The target is a putative zinc ribbon domain-containing protein from Chitinophagaceae.

Target sequence: MKNRQLCQSCSMPIEDPVLRGTQKDGSKSSEYCKYCYQDGAFVDPALTLDEMRSIVIRKMEENKIPEDIIEVAVSSLPHLKRWNQASLKR

Starting nanobody: QVQLVESGGGVVQPGRSLRLSCAASGFTSDVYRMGWYRQAPGKQRELVASIFSLSSSTNYADSVKGRFTISRDNSKNTMYLQMNSLKPEDTAVYYCARRDFPVFTPEEPKVYWGQGTQVTVSS

Co-folded model of the target and the binder:
């Protein structure tokens, strides 16, 4: 059984420590990737869930990921830690 | 090579308008956020406006809402900032910036900056 550690912002796998973001003290984040999170903060805090959906779709298409796998990744985004709290502020 | 070039700055009287342009070249990704930042002497650089490439959604600083409009022309690969009803507090160097989203790639995350264009609002 495989449980992947996923970025709680973009759903990218982050088992490889080189892909992890950083906390304010420079240590590696266990929850976010380096593209989403640096120095204890989101790299783009104004990013919306709809914008993240668009990013994930386009980048996965560029990497030739099959549409059914893209749909699974995109449908998981609202449940990730970053977006679950953000959706409550509407 | 990637390049961002601002133009359109100048000296104007309060209440007048300016239109800034940012020409982008050498970029290959169509997934990005572009924006205008400004820095007045002795102050930190602050976001003025941004636009997202895939949906053209926009964000504005509260201090410029209703006066400034960000837009882009994909045929010219250029982003614009229409600045109306300029005030002395809008005086700053304005920078064009671009953030790509290289998720799911081996690329390093980067923010690209232009060289800046001076806007001065004084009588």
């Amino acid at each position: 059984m495989k449980n992947r550690q996923l970025c709680q912002s973009c759903s990218m796998p982050i088992e490889d420590p080189v892909l992890r973001g950083t906390q304010k003290d420079g240590s590696k984040s266990s929850e976010y990737c380096k593209y989403c999170y640096q120095d204890g903060a989101f790299v783009d805090p104004a990013l919306t869930l709809d914008e993240m959906r668009s990013i994930v779709i386009r980048k996965m298409e560029e990497n030739k990921i099959p549409e059914d796998i893209i749909e699974v990744a995109v449908s998981s985004l609202p449940h990730l830690k970053r977006w679950n709290q953000a959706s409550l502020k509407r | 090579q990637v390049q961002l070039v601002e133009s359109g700055g100048g000296v104007v009287q309060p209440g007048r308008s300016l239109r800034l342009s940012c020409a982008a070249s050498g970029f290959t990704s169509d997934v990005y956020r572009m924006g205008w930042y400004r820095q007045a002497p002795g102050k930190q650089r602050e976001l003025v406006a941004s636009i997202f490439s895939l949906s053209s959604s926009t964000n504005y600083a509260d201090s410029v809402k209703g006066r400034f409009t960000i837009s882009r022309d994909n045929s010219k690969n250029t982003m614009y900032l229409q600045m109306n009803s300029l005030k002395p507090e809008d005086t700053a160097v304005y920078y064009c910036a671009r953030r790509d989203f290289p998720v799911f790639t081996p690329e390093e995350p980067k923010v690209y900056w232009g060289q800046g264009t001076q806007v001065t609002v004084s009588s």

Every structure and binding outcome here comes from computation rather than experiment.

Round 1 tries Phe104→Gly in the nanobody's CDR3 (numbered sequentially along the chain). The starting design has no reliable placement on the target, so Phe104 has no known partners. The predicted verdict is an equivalent binder. The variant cannot be placed either, and the start remains the working design.

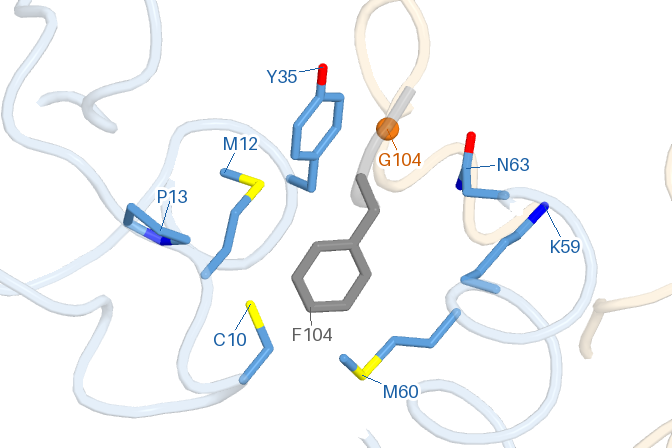
Phe104→Gly near target Met12, Tyr35 and Lys59, with the old side chain gray, the new residue orange and target residues blue. Here and below, any dashes link polar atoms that lie close in one sampled model; the text goes by what most predictions agree on, which may be fewer bonds.

Round 2 is Glu107→Trp, at another CDR3 position with unknown partners. The modelled interaction loses strength against the working design, so the mutation is dropped. With both poses uncertain, no contact explains the loss.

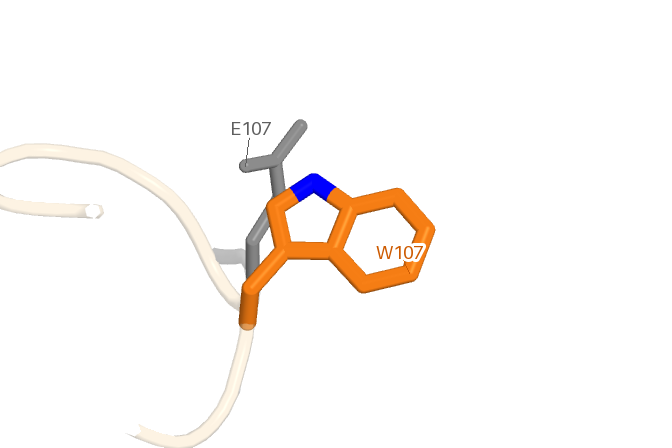
Glu107→Trp, with no target residue close enough to draw.

Round 3 moves to CDR1 with Val31→Ala, again without dependable contacts for the old residue. Predicted affinity stands level with that of the working design. The pose remains unresolved, and valine stays.

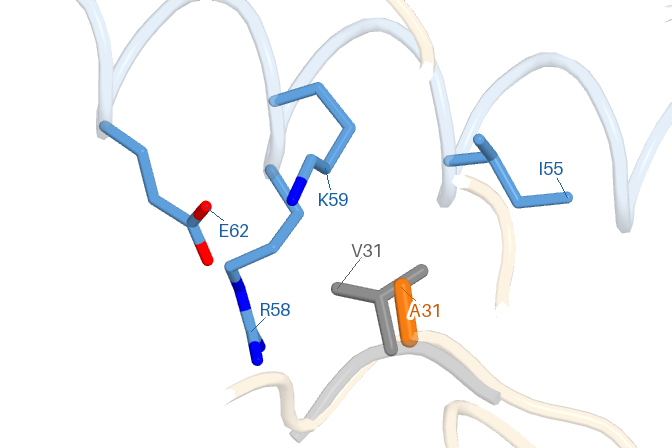
Val31→Ala beside target Ile55, Arg58, Lys59 and Glu62.

Round 4 makes Val103→Leu in CDR3, where the valine's contacts are likewise undefined. The mutation is predicted to stabilize binding and is carried forward. The complex now has a credible pose, with Leu103 lying against target Cys10, Tyr35 and Ile55. Leucine's extra reach probably lets it fill a largely nonpolar patch between the target's loops and helix.

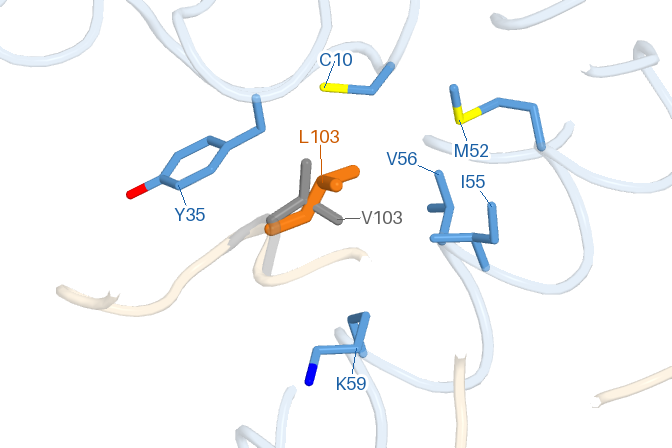
Val103→Leu among target Cys10, Tyr35, Ile55 and Lys59.

Round 5 tries Phe52→Tyr in CDR2, whose ring rests on target Glu51 and Ile55. Benchmarked against the working design, the variant ranks far lower for predicted binding. It no longer settles into a clear pose, perhaps because the added hydroxyl lacks room or is buried without a partner. Phenylalanine stays.

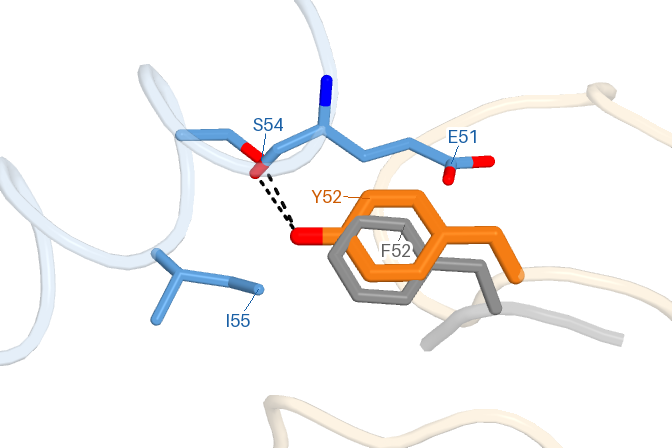
Phe52→Tyr beside target Glu51, Ser54 and Ile55.

Round 6 is Thr105→Ser, at a CDR3 residue with a backbone hydrogen bond to target Tyr35. The computed result is a comparable binder. Serine preserves that bond, suggesting that threonine's methyl group matters little, and the working design is unchanged.

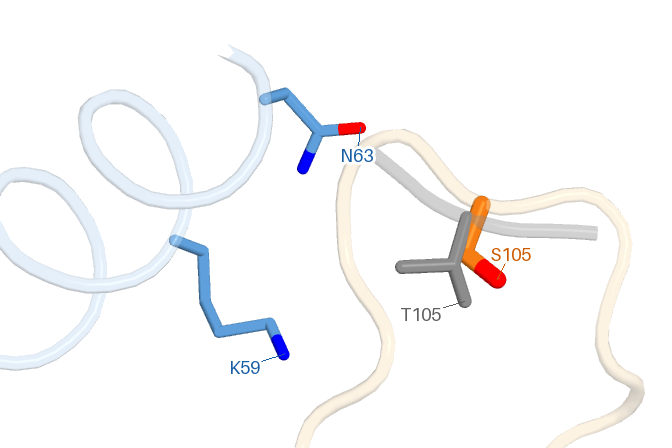
Thr105→Ser near target Lys59 and Asn63.

Round 7 combines Arg99→Leu and Glu108→Trp in CDR3. Arg99 lies against target Val43 and Asp44 and hydrogen bonds to the Val43 backbone, while Glu108 forms a salt bridge with target Lys34. The predicted interaction loses a great deal of strength, and both mutations are discarded. No dependable pose remains. Neither hydrophobic replacement can reproduce the original polar interaction, a plausible cause, but the blame cannot be divided between them.

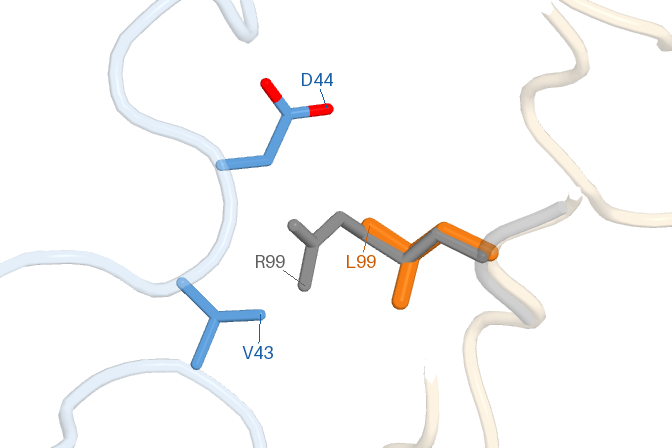
Arg99→Leu beside target Val43 and Asp44.

Round 8 pairs Val31→Asp with Pro106→Ser. Val31 nestles against target Ile55, Arg58 and Lys59, whereas Pro106 in CDR3 only grazes target Tyr35. Expected affinity falls far below that of the working design, and neither mutation is kept. The placement becomes uncertain. Aspartate might seem suited to two basic neighbours, but burying its charge against isoleucine could be costly. Losing proline could also loosen the loop, and this round cannot separate the two effects.

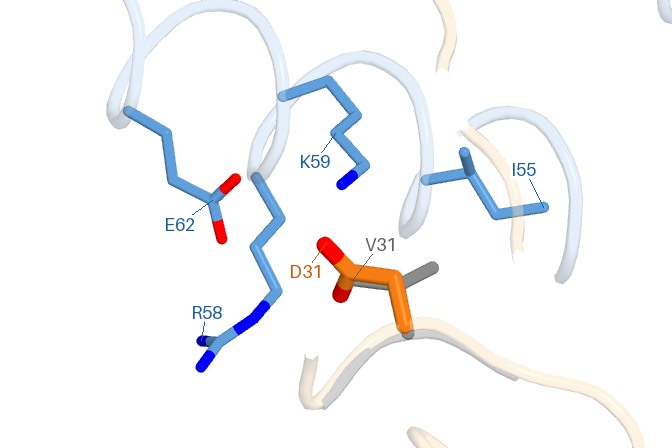
Val31→Asp beside target Ile55, Arg58, Lys59 and Glu62.

Round 9 tries Phe104→Asp, replacing a ring that now sits against target Met12, Lys59 and Met60. The mutation is predicted to destabilize binding and is dropped. Asp104 hydrogen bonds to target Asn63 instead. Nearby, binder Pro106 gains a backbone hydrogen bond to target Lys34, while binder Glu107 loses one to target Tyr35. The new bonds may not repay the cost of bringing a carboxylate near two methionines.

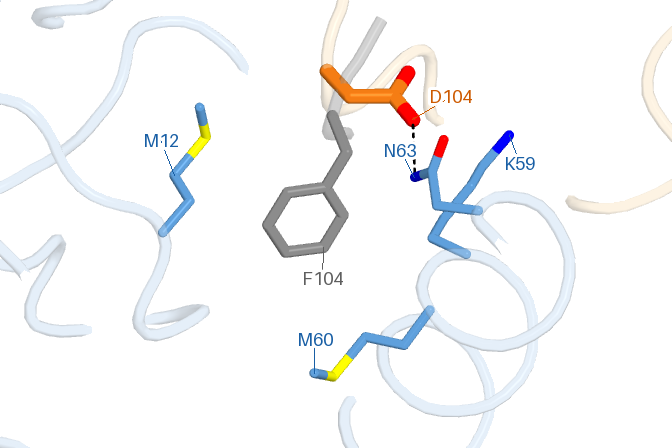
Phe104→Asp among target Met12, Lys59, Met60 and Asn63.

Round 10 revisits Phe104→Gly, now with Leu103 present, taking the same ring away from target Met12, Lys59 and Met60. The variant ranks about equally with the working design for computed binding and is not adopted. Glycine merely brushes target Met12 and Tyr35, and binder Glu107 again loses its backbone bond. Both ring and bond therefore look dispensable, which points to aspartate itself as the problem in round 9.

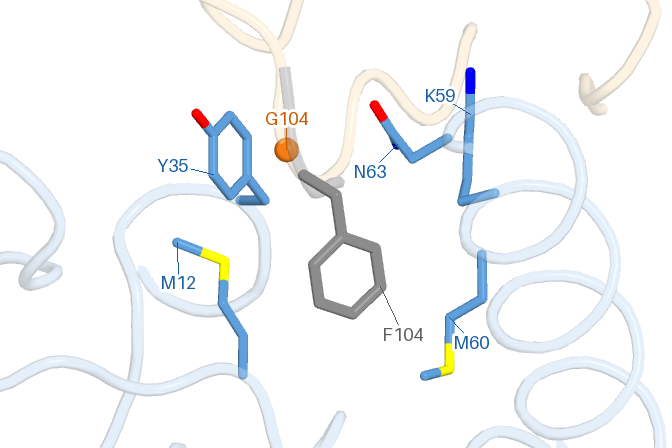
Phe104→Gly near target Met12, Tyr35, Lys59 and Met60.

Round 11 is Arg33→Leu in CDR1. The arginine leans on target Asp44 and forms salt bridges with both Asp44 and Glu51. The prediction is a severely impaired binder, so arginine stays. The variant has no trustworthy pose, probably because a short, neutral side chain cannot link those two acidic residues.

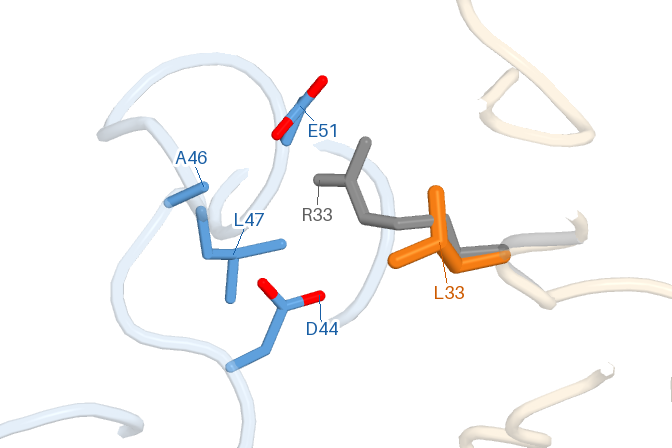
Arg33→Leu, overlaid on the earlier design's pose, with target Asp44, Ala46, Leu47 and Glu51.

Round 12 makes Ser55→Leu in CDR2, where serine has no consistent contact with the target. The modelled interaction gains a great deal of strength, making this the working design. Leu55 lies along target Asp50, Glu51 and Ser54, and binder Phe101 picks up contact with target Asp44. Even polar helix residues offer carbon atoms to pack against, and leucine likely covers a surface that serine could not reach.

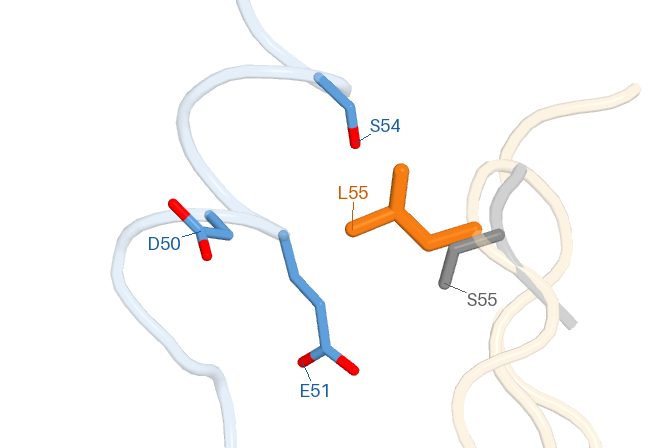
Ser55→Leu beside target Asp50, Glu51 and Ser54.

Round 13 tries Pro102→Val, at a CDR3 residue resting on target Tyr35. Predicted affinity stays about level, and proline is retained. Valine also meets Tyr35, although binder Val31 and Leu103 lose contact with target Lys59. Either small nonpolar residue seems adequate here.

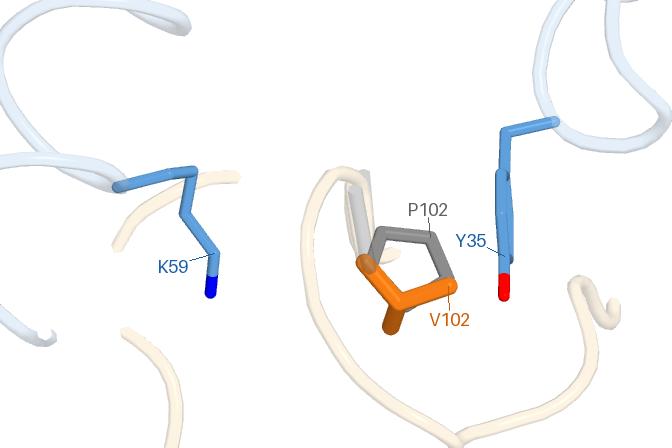
Pro102→Val near target Tyr35 and Lys59.

Round 14 combines Pro102→Val with Glu107→Gln. Both original residues meet target Tyr35, the glutamate only faintly. The pair is computed to be neutral for binding and is not kept. Val102 and Gln107 make much the same contacts, while binder Leu103 again parts from target Lys59, apparently at little cost.

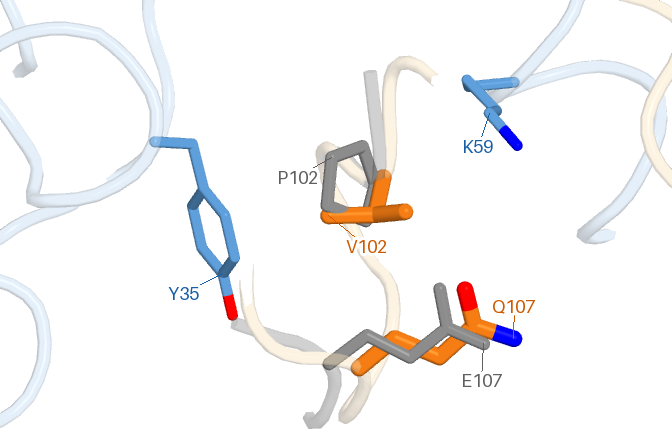
Pro102→Val and Glu107→Gln with target Tyr35 and Lys59.

Round 15 is Leu103→Lys, replacing the side chain seated among target Cys10, Tyr35, Ile55 and Lys59. Against the working design, it ranks far lower for predicted binding, so leucine stays. Lysine only skims Tyr35 and Lys59. The binder also loses Glu108's salt bridge to Lys34, Phe104's contact with Met60 and Pro109's with Tyr35, though its Leu54 now reaches target Ile55 and its Pro109 reaches target Val43. A positive charge probably fits poorly in a nonpolar patch beside another lysine, unsettling the loop.

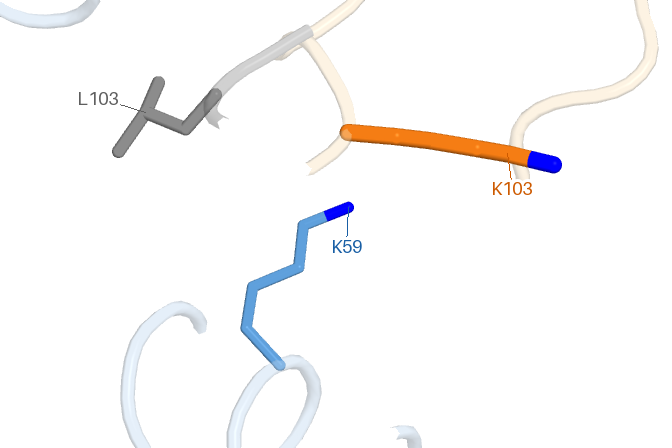
Leu103→Lys near target Lys59, with the old binder overlaid on the new pose.

Round 16 tests Glu107→Gln alone, at the residue that lightly brushes target Tyr35. The predicted verdict is an equivalent binder, and glutamate stays. Glutamine makes the same glancing contact, so the charge seems unimportant, although the earlier tryptophan result warns against assuming that anything fits.

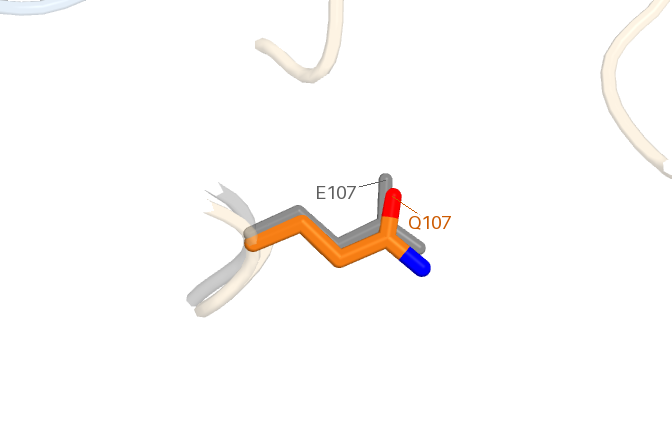
Glu107→Gln, with no target residue within drawing range.

Round 17 combines Phe104→Gly with Val111→Thr in CDR3. Phe104 contacts target Met12, Lys59 and Met60, while Val111 has no lasting target partner. The computed interaction gains strength over the working design, and both mutations are kept. Gly104 just grazes target Met12 and Tyr35, Thr111 still makes no steady contact, and binder Pro109 gains packing against target Val43. These contacts do not clearly explain the gain. Glycine alone was neutral in earlier backgrounds and threonine is never tested alone, so neither can take the credit.

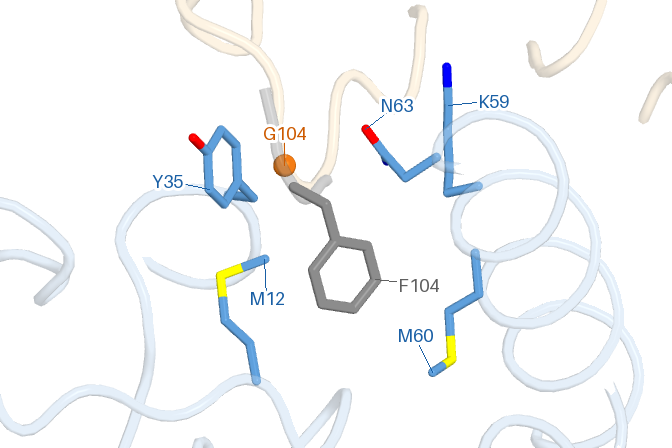
Phe104→Gly with target Met12, Tyr35, Lys59, Met60 and Asn63.

The best design overall carries Ser55→Leu, Val103→Leu, Phe104→Gly and Val111→Thr. Its predicted binding is far better than the start's, and its interface is modelled with confidence.

Final sequence: QVQLVESGGGVVQPGRSLRLSCAASGFTSDVYRMGWYRQAPGKQRELVASIFSLLSSTNYADSVKGRFTISRDNSKNTMYLQMNSLKPEDTAVYYCARRDFPLGTPEEPKTYWGQGTQVTVSS

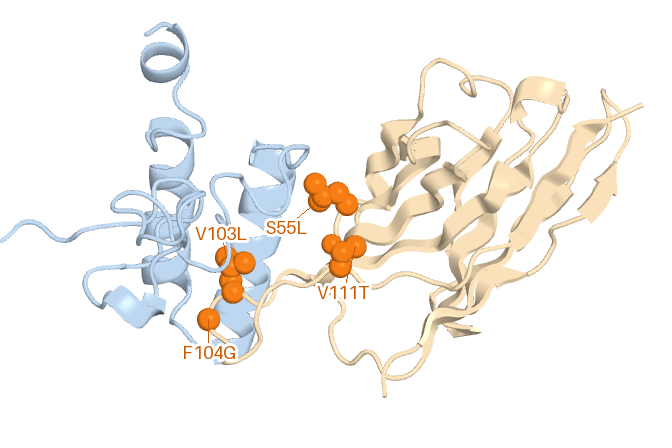
The final complex, with the target pale blue, the binder pale orange and side chains that differ from the start as orange spheres.

For this target, the predictions favor nonpolar packing framed by matched charges. Binder position 103 does best with leucine against target Cys10, Tyr35, Ile55 and Lys59, and position 55 with leucine along target Asp50, Glu51 and Ser54. Binder Val31, Phe52 and Phe101 complete the packing around target Ile55.

The target's acidic Asp44 and Glu51 call for arginine: binder Arg33 bridges both, and Arg99 pairs with Asp44 while bonding to the target's Val43 backbone. Conversely, binder Asp30 and Glu108 pair with target Arg58 and Lys34, although Asp30 also sits near the like-charged target Glu62. Hydrogen bonds join binder Ser57 to target Glu51 and the binder's Thr105 backbone to target Tyr35.

The predictions tolerate valine at binder position 102, glycine at 104, serine at 105 and glutamine at 107. They disfavor lysine at 103, aspartate at 104, tyrosine at 52, leucine at 33 and tryptophan at 107. Aspartate at 31 with serine at 106, and leucine at 99 with tryptophan at 108, are also best avoided, though that evidence applies only to the pairs.